# Redesigning a minibinder for a clostridial hydrogenase

The binder covers a mostly helical surface of a hydrogenase from Clostridia, where nonpolar side chains lie among charged and polar ones. All structures and outcomes here are computed, and none has been confirmed by experiment.

Target sequence, possibly a single domain: MKTEKIKIIGCGNPLASDDGVGAYIIGELKKLKLPRNVEAVEAGNNPLSLLDLIQNTKKVIIVDAVKGHGPPGKVYRLKPRELEKCEKSISLHRLEIKQILEMAKKLFPDRTPEEIIIIGVEAKDLTPFKMKLSEPVKKAVPQIIEAVLKEITS

Starting binder, the initial running best: GYDFEGLTKGEQEKKMYVVAMNWPKLSDPEGIKKFPREELEYFLELSEYLAKKLKKETYQKVLENLIEILKENL

This is the structural model for those sequences.
Amino acid sequence: MKTEKIKIIGCGNPLASDDGVGAYIIGELKKLKLPRNVEAVEAGNNPLSLLDLIQNTKKVIIVDAVKGHGPPGKVYRLKPRELEKCEKSISLHRLEIKQILEMAKKLFPDRTPEEIIIIGVEAKDLTPFKMKLSEPVKKAVPQIIEAVLKEITS
Amino acid sequence: GYDFEGLTKGEQEKKMYVVAMNWPKLSDPEGIKKFPREELEYFLELSEYLAKKLKKETYQKVLENLIEILKENL
Repeated sequence: MKTEKIKIIGCGNPLASDDGVGAYIIGELKKLKLPRNVEAVEAGNNPLSLLDLIQNTKKVIIVDAVKGHGPPGKVYRLKPRELEKCEKSISLHRLEIKQILEMAKKLFPDRTPEEIIIIGVEAKDLTPFKMKLSEPVKKAVPQIIEAVLKEITS
Repeated sequence: GYDFEGLTKGEQEKKMYVVAMNWPKLSDPEGIKKFPREELEYFLELSEYLAKKLKKETYQKVLENLIEILKENL
């Protein structure tokens, strides 16, 4: 019997401005009453945590900052293969996610989710050691939450 | 050989990250050919050490896969 578990995973560095949006969204989601089959978690400081977190799930929703050449604060719905359309500086961070997902599919084919969606938000500010979201990203938070909640019900 | 016995748990996990991040290139038949033999020997000894120390199932699976690949190419 396949699991019905849905995981919302916040990725990125909470100490680097808009790259902290994933962690911020997880904090906001934990204030809501989510369905019993839905869990919101941060990936943490170890990128390999994603490999563990996606195990035995039906669907994974990843929240992260992207550089997709749109205006700051734009919210994207992306499949993993679409991450390569983002800028290389964010792509190095996104390459770790892509590499981990590919590793999971190859090494754990029976435990990987049926669907993986990335809810990306266009970053403005990636300055290290700044724990504040830029204004356009902060203004996008309700839209990010709405996008995540729509994926839970799809 | 290499001496890993002095590594802390945190240092073991950092080395596990290094192993995992090299996995795509090492697991690619053309990528692994670009590594000097000394680096392949290093990764094999490290992977065998980590497999004894890190009990997490996901780490074990990655390490077992990489050990097999490395032995086939040494």

Every mutation is in the binder, and each variant is built from and compared with the running best.

## A20V/T58S

Problem: What follows from A20V in helix 1 and T58S in helix 4?

Solution: The pair is predicted to be neutral and is dropped. V20 keeps alanine's contact with target L48 and adds M103. S58 retains target L51 and the hydrogen bond to D52, but loses Q55 and F108. Gain and loss may cancel.

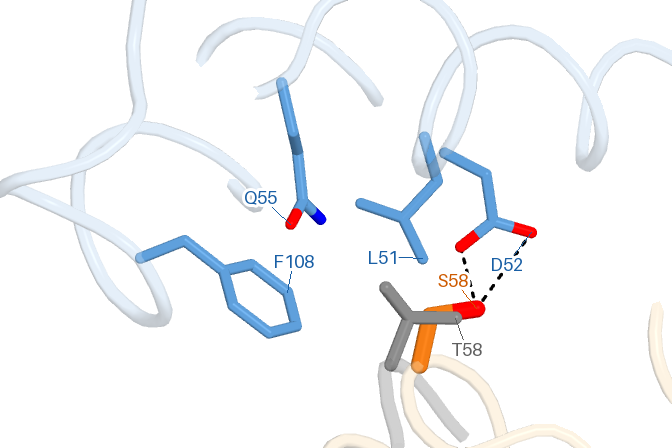
T58S beside target L51, D52, Q55 and F108, with the old side chain gray, the new orange and the target blue. Throughout, dashed lines are the polar contacts of just the one model drawn; the text counts only contacts that most of the models share.

## M21A

Problem: How does M21A, in helix 1, fare?

Solution: The modelled interaction is about unchanged, so methionine stays. M21 rests against target E96, whereas alanine only grazes L95, and binder Y17 loses its hydrogen bond to E96. These contacts seem dispensable at this stage.

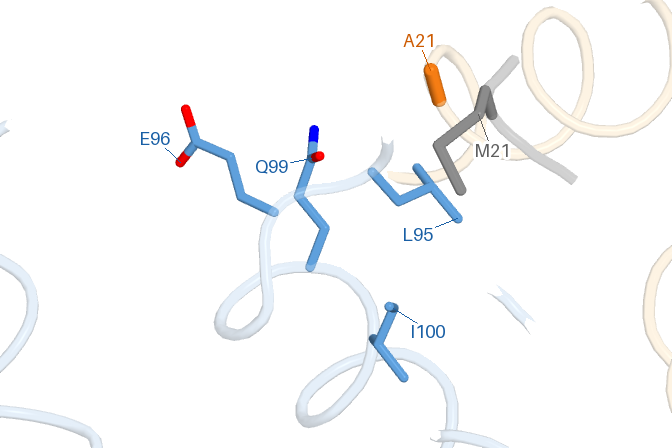
M21A near target L95, E96, Q99 and I100.

## P24N

Problem: What does P24N do in helix 1?

Solution: This variant is expected to be a stronger binder and becomes the running best. Proline leans on target Q99, while asparagine hydrogen-bonds to E102. An amide plausibly suits this polar edge, and removing proline may also ease the helix.

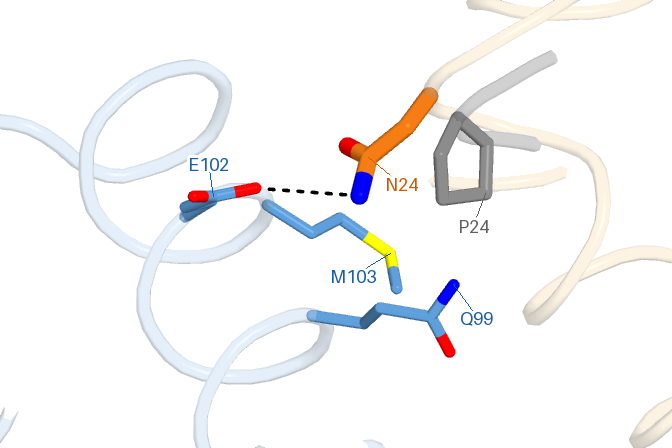
P24N near target Q99, E102 and M103.

## M21F/E57A

Problem: What happens with M21F in helix 1 and E57A in helix 4?

Solution: The variant is a far poorer predicted binder and is discarded. M21 now lies against target E96, Q99 and I100, but the rigid phenylalanine meets L95 instead. A57 gives up the salt bridge to target R111, and binder Y17 loses E96. Either mutation could be responsible.

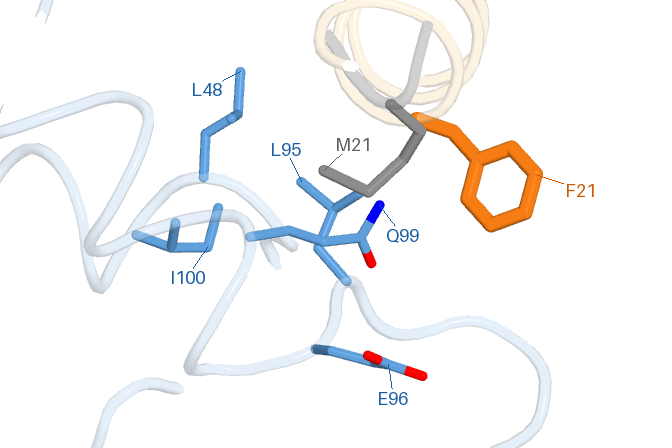
M21F near target L95, E96, Q99 and I100.

## W23I/Y59V

Problem: How do W23I in helix 1 and Y59V in helix 4 affect the complex?

Solution: Binding is much less likely, by the model, and both are rejected. W23 covers target M103, K106 and L107, while Y59 touches L48 and hydrogen-bonds to N46. The smaller, branched replacements may leave gaps, but the variant has no reliable placement to inspect.

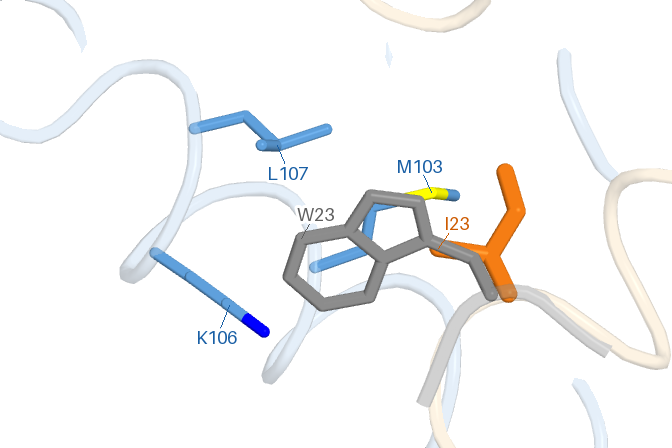
W23I near target M103, K106 and L107.

## V18E/W23F

Problem: What comes of V18E and W23F, both in helix 1?

Solution: Together they are predicted to be beneficial and join the running best. Position 18 makes no steady contact either way. F23 keeps target M103 and L107 but releases K106, which hydrogen-bonds to binder S27. Binder N24 gains hydrogen bonds to target Q99, including its backbone. The smaller ring may make room for these, though neither mutation is isolated.

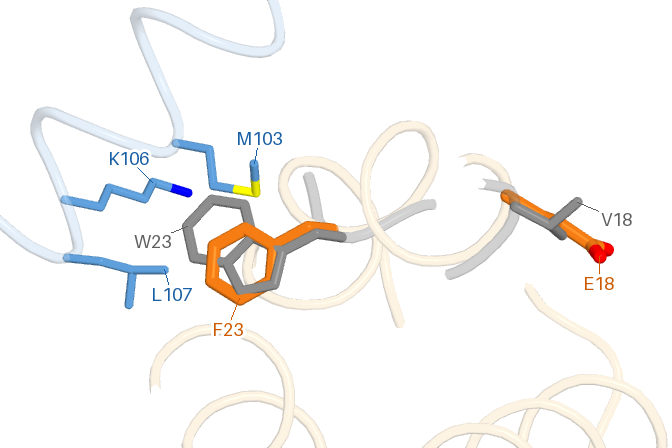
W23F and V18E, with target M103, K106 and L107.

## G6N/N24F

Problem: What is the effect of G6N in a loop and N24F in helix 1?

Solution: The modelled interaction gets weaker, so neither is kept. Position 6 remains free of steady contacts. F24 lies against target Q99, E102 and M103 but cannot make asparagine's side-chain hydrogen bonds, a plausible cost. Binder M21 also loses target E96 and Q99.

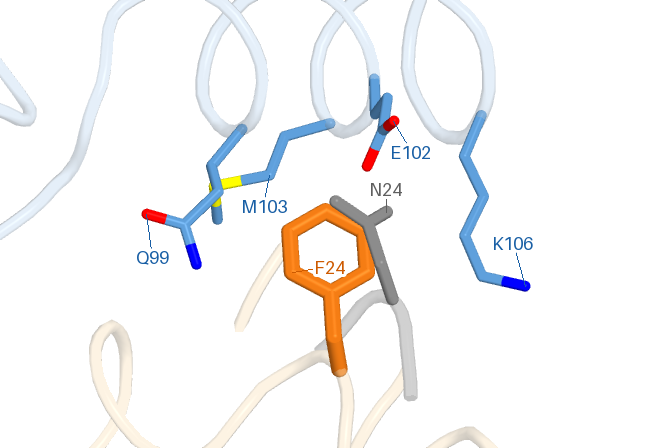
N24F near target Q99, E102, M103 and K106.

## M16Q/Y17L

Problem: How do the helix 1 neighbours M16Q and Y17L fare?

Solution: A much weaker binder is expected, and the running best stands. Q16 trades nonpolar contact with target L48 for a hydrogen bond to N46. L17 keeps target P47 but, unlike tyrosine, misses E96. Either loss could matter.

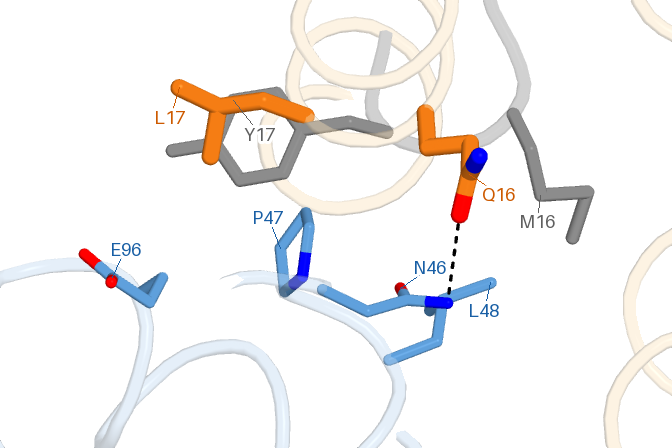
M16Q and Y17L near target N46, P47, L48 and E96.

## M21L

Problem: What does M21L alone do in helix 1?

Solution: It is predicted to be deleterious and is set aside. Leucine meets target L95 instead of E96, Q99 and I100, and binder N24 loses a hydrogen bond to Q99. In these surroundings, the branched side chain apparently fits less well than flexible methionine.

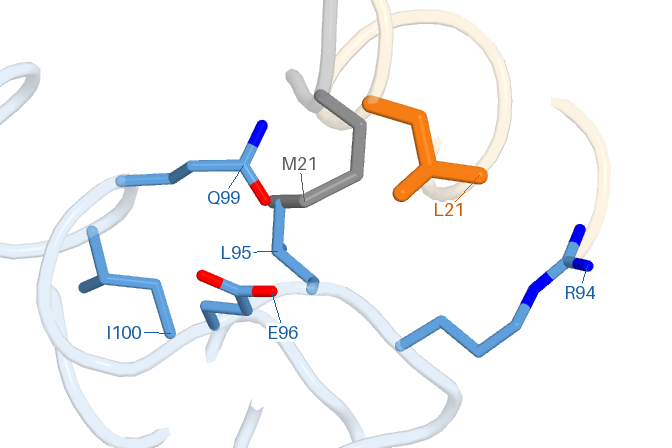
M21L near target L95, E96, Q99 and I100.

## N24D/T58S

Problem: What results from N24D in helix 1 with T58S in helix 4?

Solution: The modelled interaction gets far weaker, and the pair is dropped. D24 replaces hydrogen bonds to target Q99 with a salt bridge to K106, but sits near the negative E102. S58 loses target Q55 while still hydrogen-bonding to D52. Since T58S appeared earlier in a neutral pair, repulsion at D24 is the likelier cause.

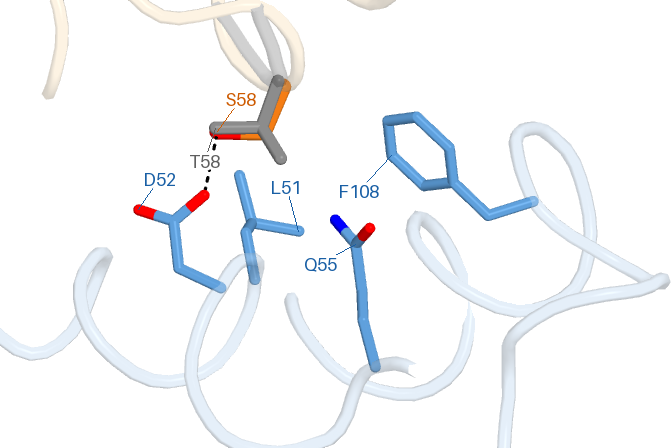
T58S near target L51, D52, Q55 and F108.

## M21R/T58F/Y59F

Problem: What follows from M21R in helix 1 plus T58F and Y59F in helix 4?

Solution: The variant is far less likely to bind, by the model, and is discarded. R21 only brushes target R94, L95 and Q99. Lacking hydroxyls, F58 and F59 lose their hydrogen bonds to target D52 and N46, respectively, though they still touch L51 and L48. The blame cannot be divided.

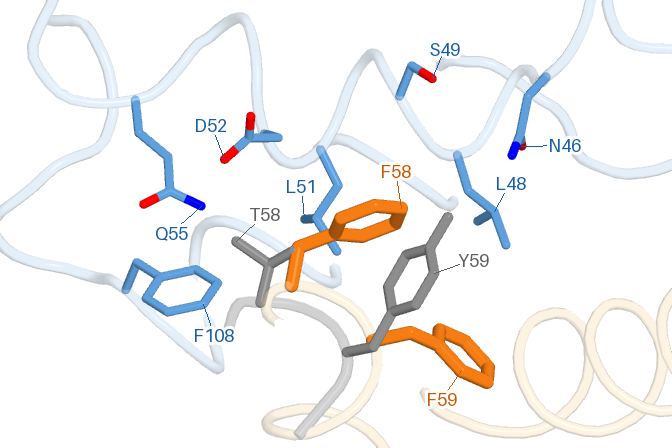
T58F and Y59F near target N46, L48, L51 and D52.

## Y49F

Problem: Does Y49F, in helix 3, make a difference?

Solution: It is predicted to be neutral, and tyrosine stays. Neither ring steadily touches the target, so the hydroxyl probably matters little to the interface.

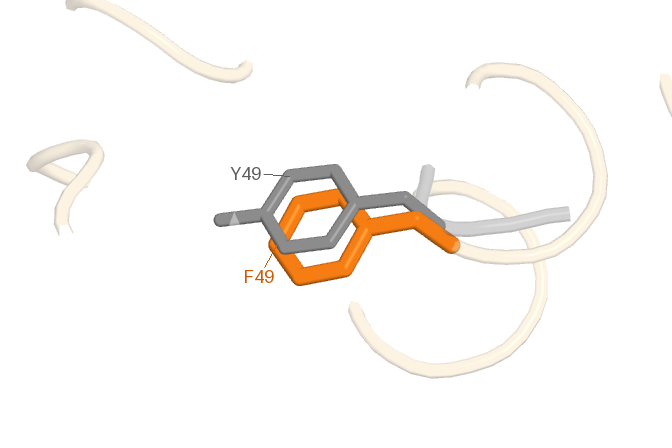
Y49F, with no target residue close enough to draw.

## Y17F/F23M/K56L

Problem: How do Y17F and F23M in helix 1 combine with K56L in a loop?

Solution: The result is a much poorer predicted binder and is rejected. The mutations remove a hydroxyl from a residue touching target E96, the ring against M103 and L107, and the charge paired with D52. Any might matter, but the new contacts are unknown because the modelled placement is uncertain.

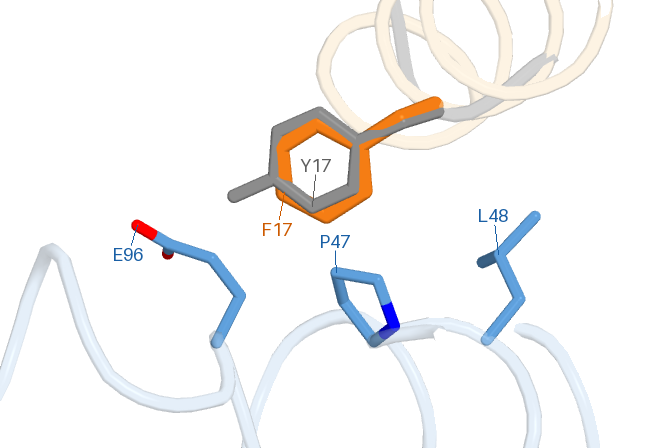
Y17F laid onto the earlier design's pose, near target P47, L48 and E96.

## Y17K/M21L

Problem: What happens when Y17K accompanies M21L in helix 1?

Solution: The modelled interaction gets stronger, giving a new running best. K17 preserves contact with target P47 and forms a salt bridge with E96. L21 now lies against target E96 and I100. Because M21L alone was predicted to be deleterious, lysine probably supplies the gain or helps leucine fit.

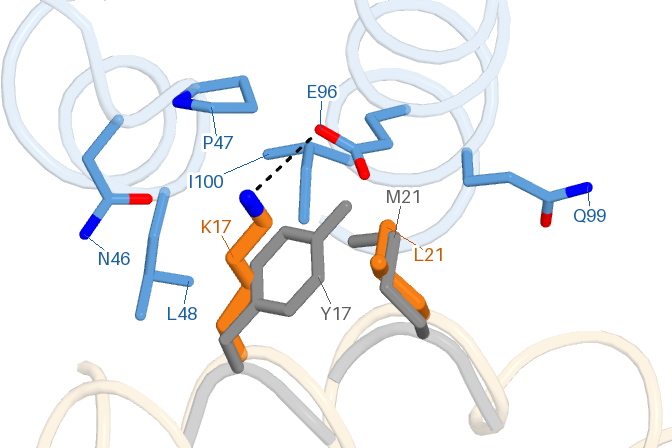
Y17K and M21L near target P47, E96, Q99 and I100.

## P36S/N65T

Problem: What do P36S in a loop and N65T in helix 4 do?

Solution: This variant is expected to be a weaker binder and is dropped. Position 36 has no steady contact before or after, and T65 touches target L107 as asparagine does. Binder L21 loses target I100 and binder N24 its hydrogen bond to K106, perhaps indirectly.

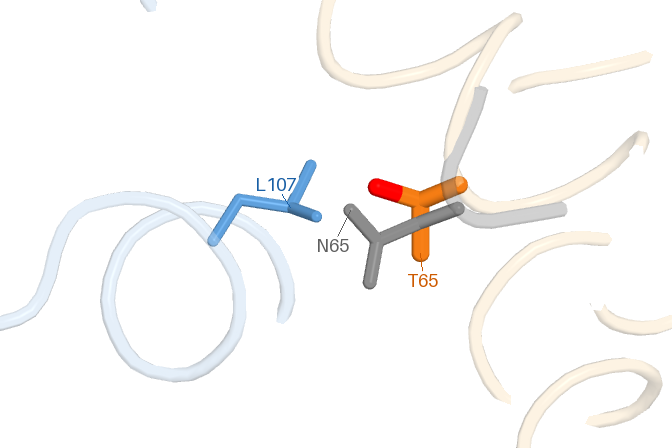
N65T beside target L107.

## K14E/N65T

Problem: How does K14E in helix 1 fare with N65T?

Solution: The pair is predicted to be deleterious and is not kept. T65 still meets target L107, and neither residue at 14 makes steady contact. However, binder K17 loses its salt bridge to target E96, possibly because the nearby E14 competes for the lysine.

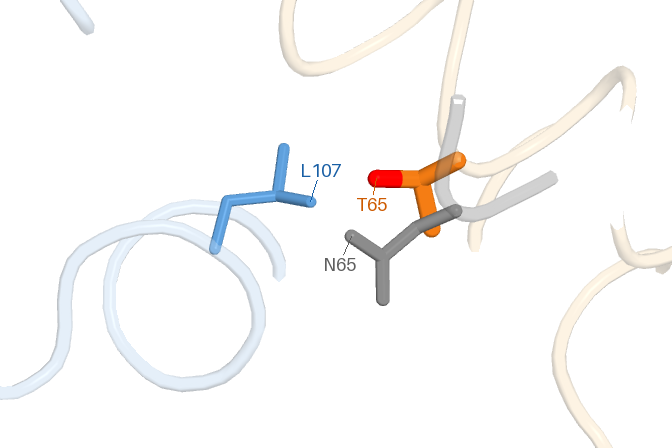
N65T next to target L107.

## Y2F/Q12L/N65T

Problem: What comes of Y2F in a loop and Q12L in helix 1 with N65T?

Solution: The variant is more likely to bind, by the model, and becomes the running best. Positions 2 and 12 make no steady contacts before or after. T65 keeps target L107, which binder K61 now also touches. That gain also accompanied P36S/N65T, so the contacts do not explain this outcome, and N65T cannot take the credit alone.

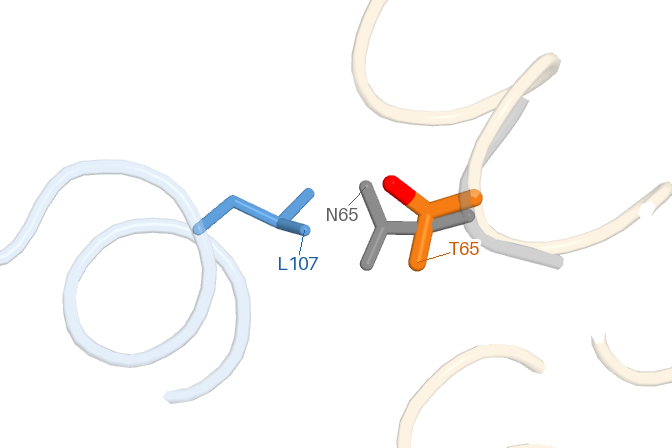
N65T alongside target L107.

## What this target wants

The overall best carries Y2F/Q12L/Y17K/V18E/M21L/W23F/P24N/N65T and is a far better predicted binder than the start, with a confidently modelled interface.

Final binder: GFDFEGLTKGELEKKMKEVALNFNKLSDPEGIKKFPREELEYFLELSEYLAKKLKKETYQKVLETLIEILKENL

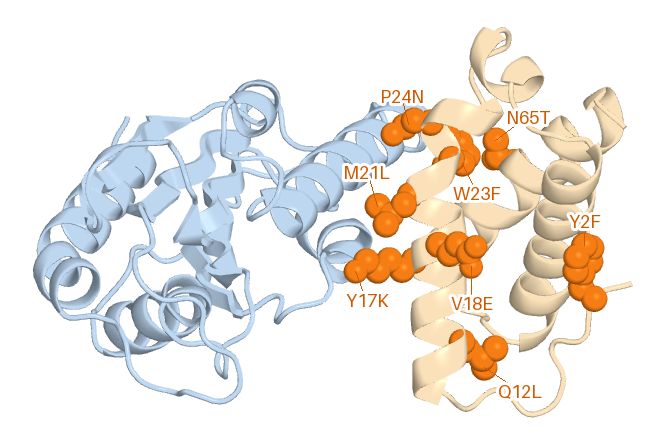
The final complex, with the target pale blue, the binder pale orange and side chains differing from the start as orange spheres.

The predictions favor nonpolar cover for the target's exposed hydrophobic residues. Binder M16 and Y59 meet target L48, while binder A20, F23 and V62 cover the patch formed by target M103 and L107. Position 23 seems to need an aromatic ring, though its replacements always came with other mutations. Position 21 favors methionine, or leucine alongside K17, near target I100.

Around this core, the predictions favor matched polar partners: binder K17 for target E96, K56 and the T58 hydroxyl for D52, E57 for R111, and a neutral amide at 24 for Q99 and K106. They suggest avoiding an acid near target E102, phenylalanine or arginine at binder position 21, and removing several hydrogen bonds or aromatic contacts at once. Most of this evidence comes from combined mutations, so each preference may depend on its neighbours.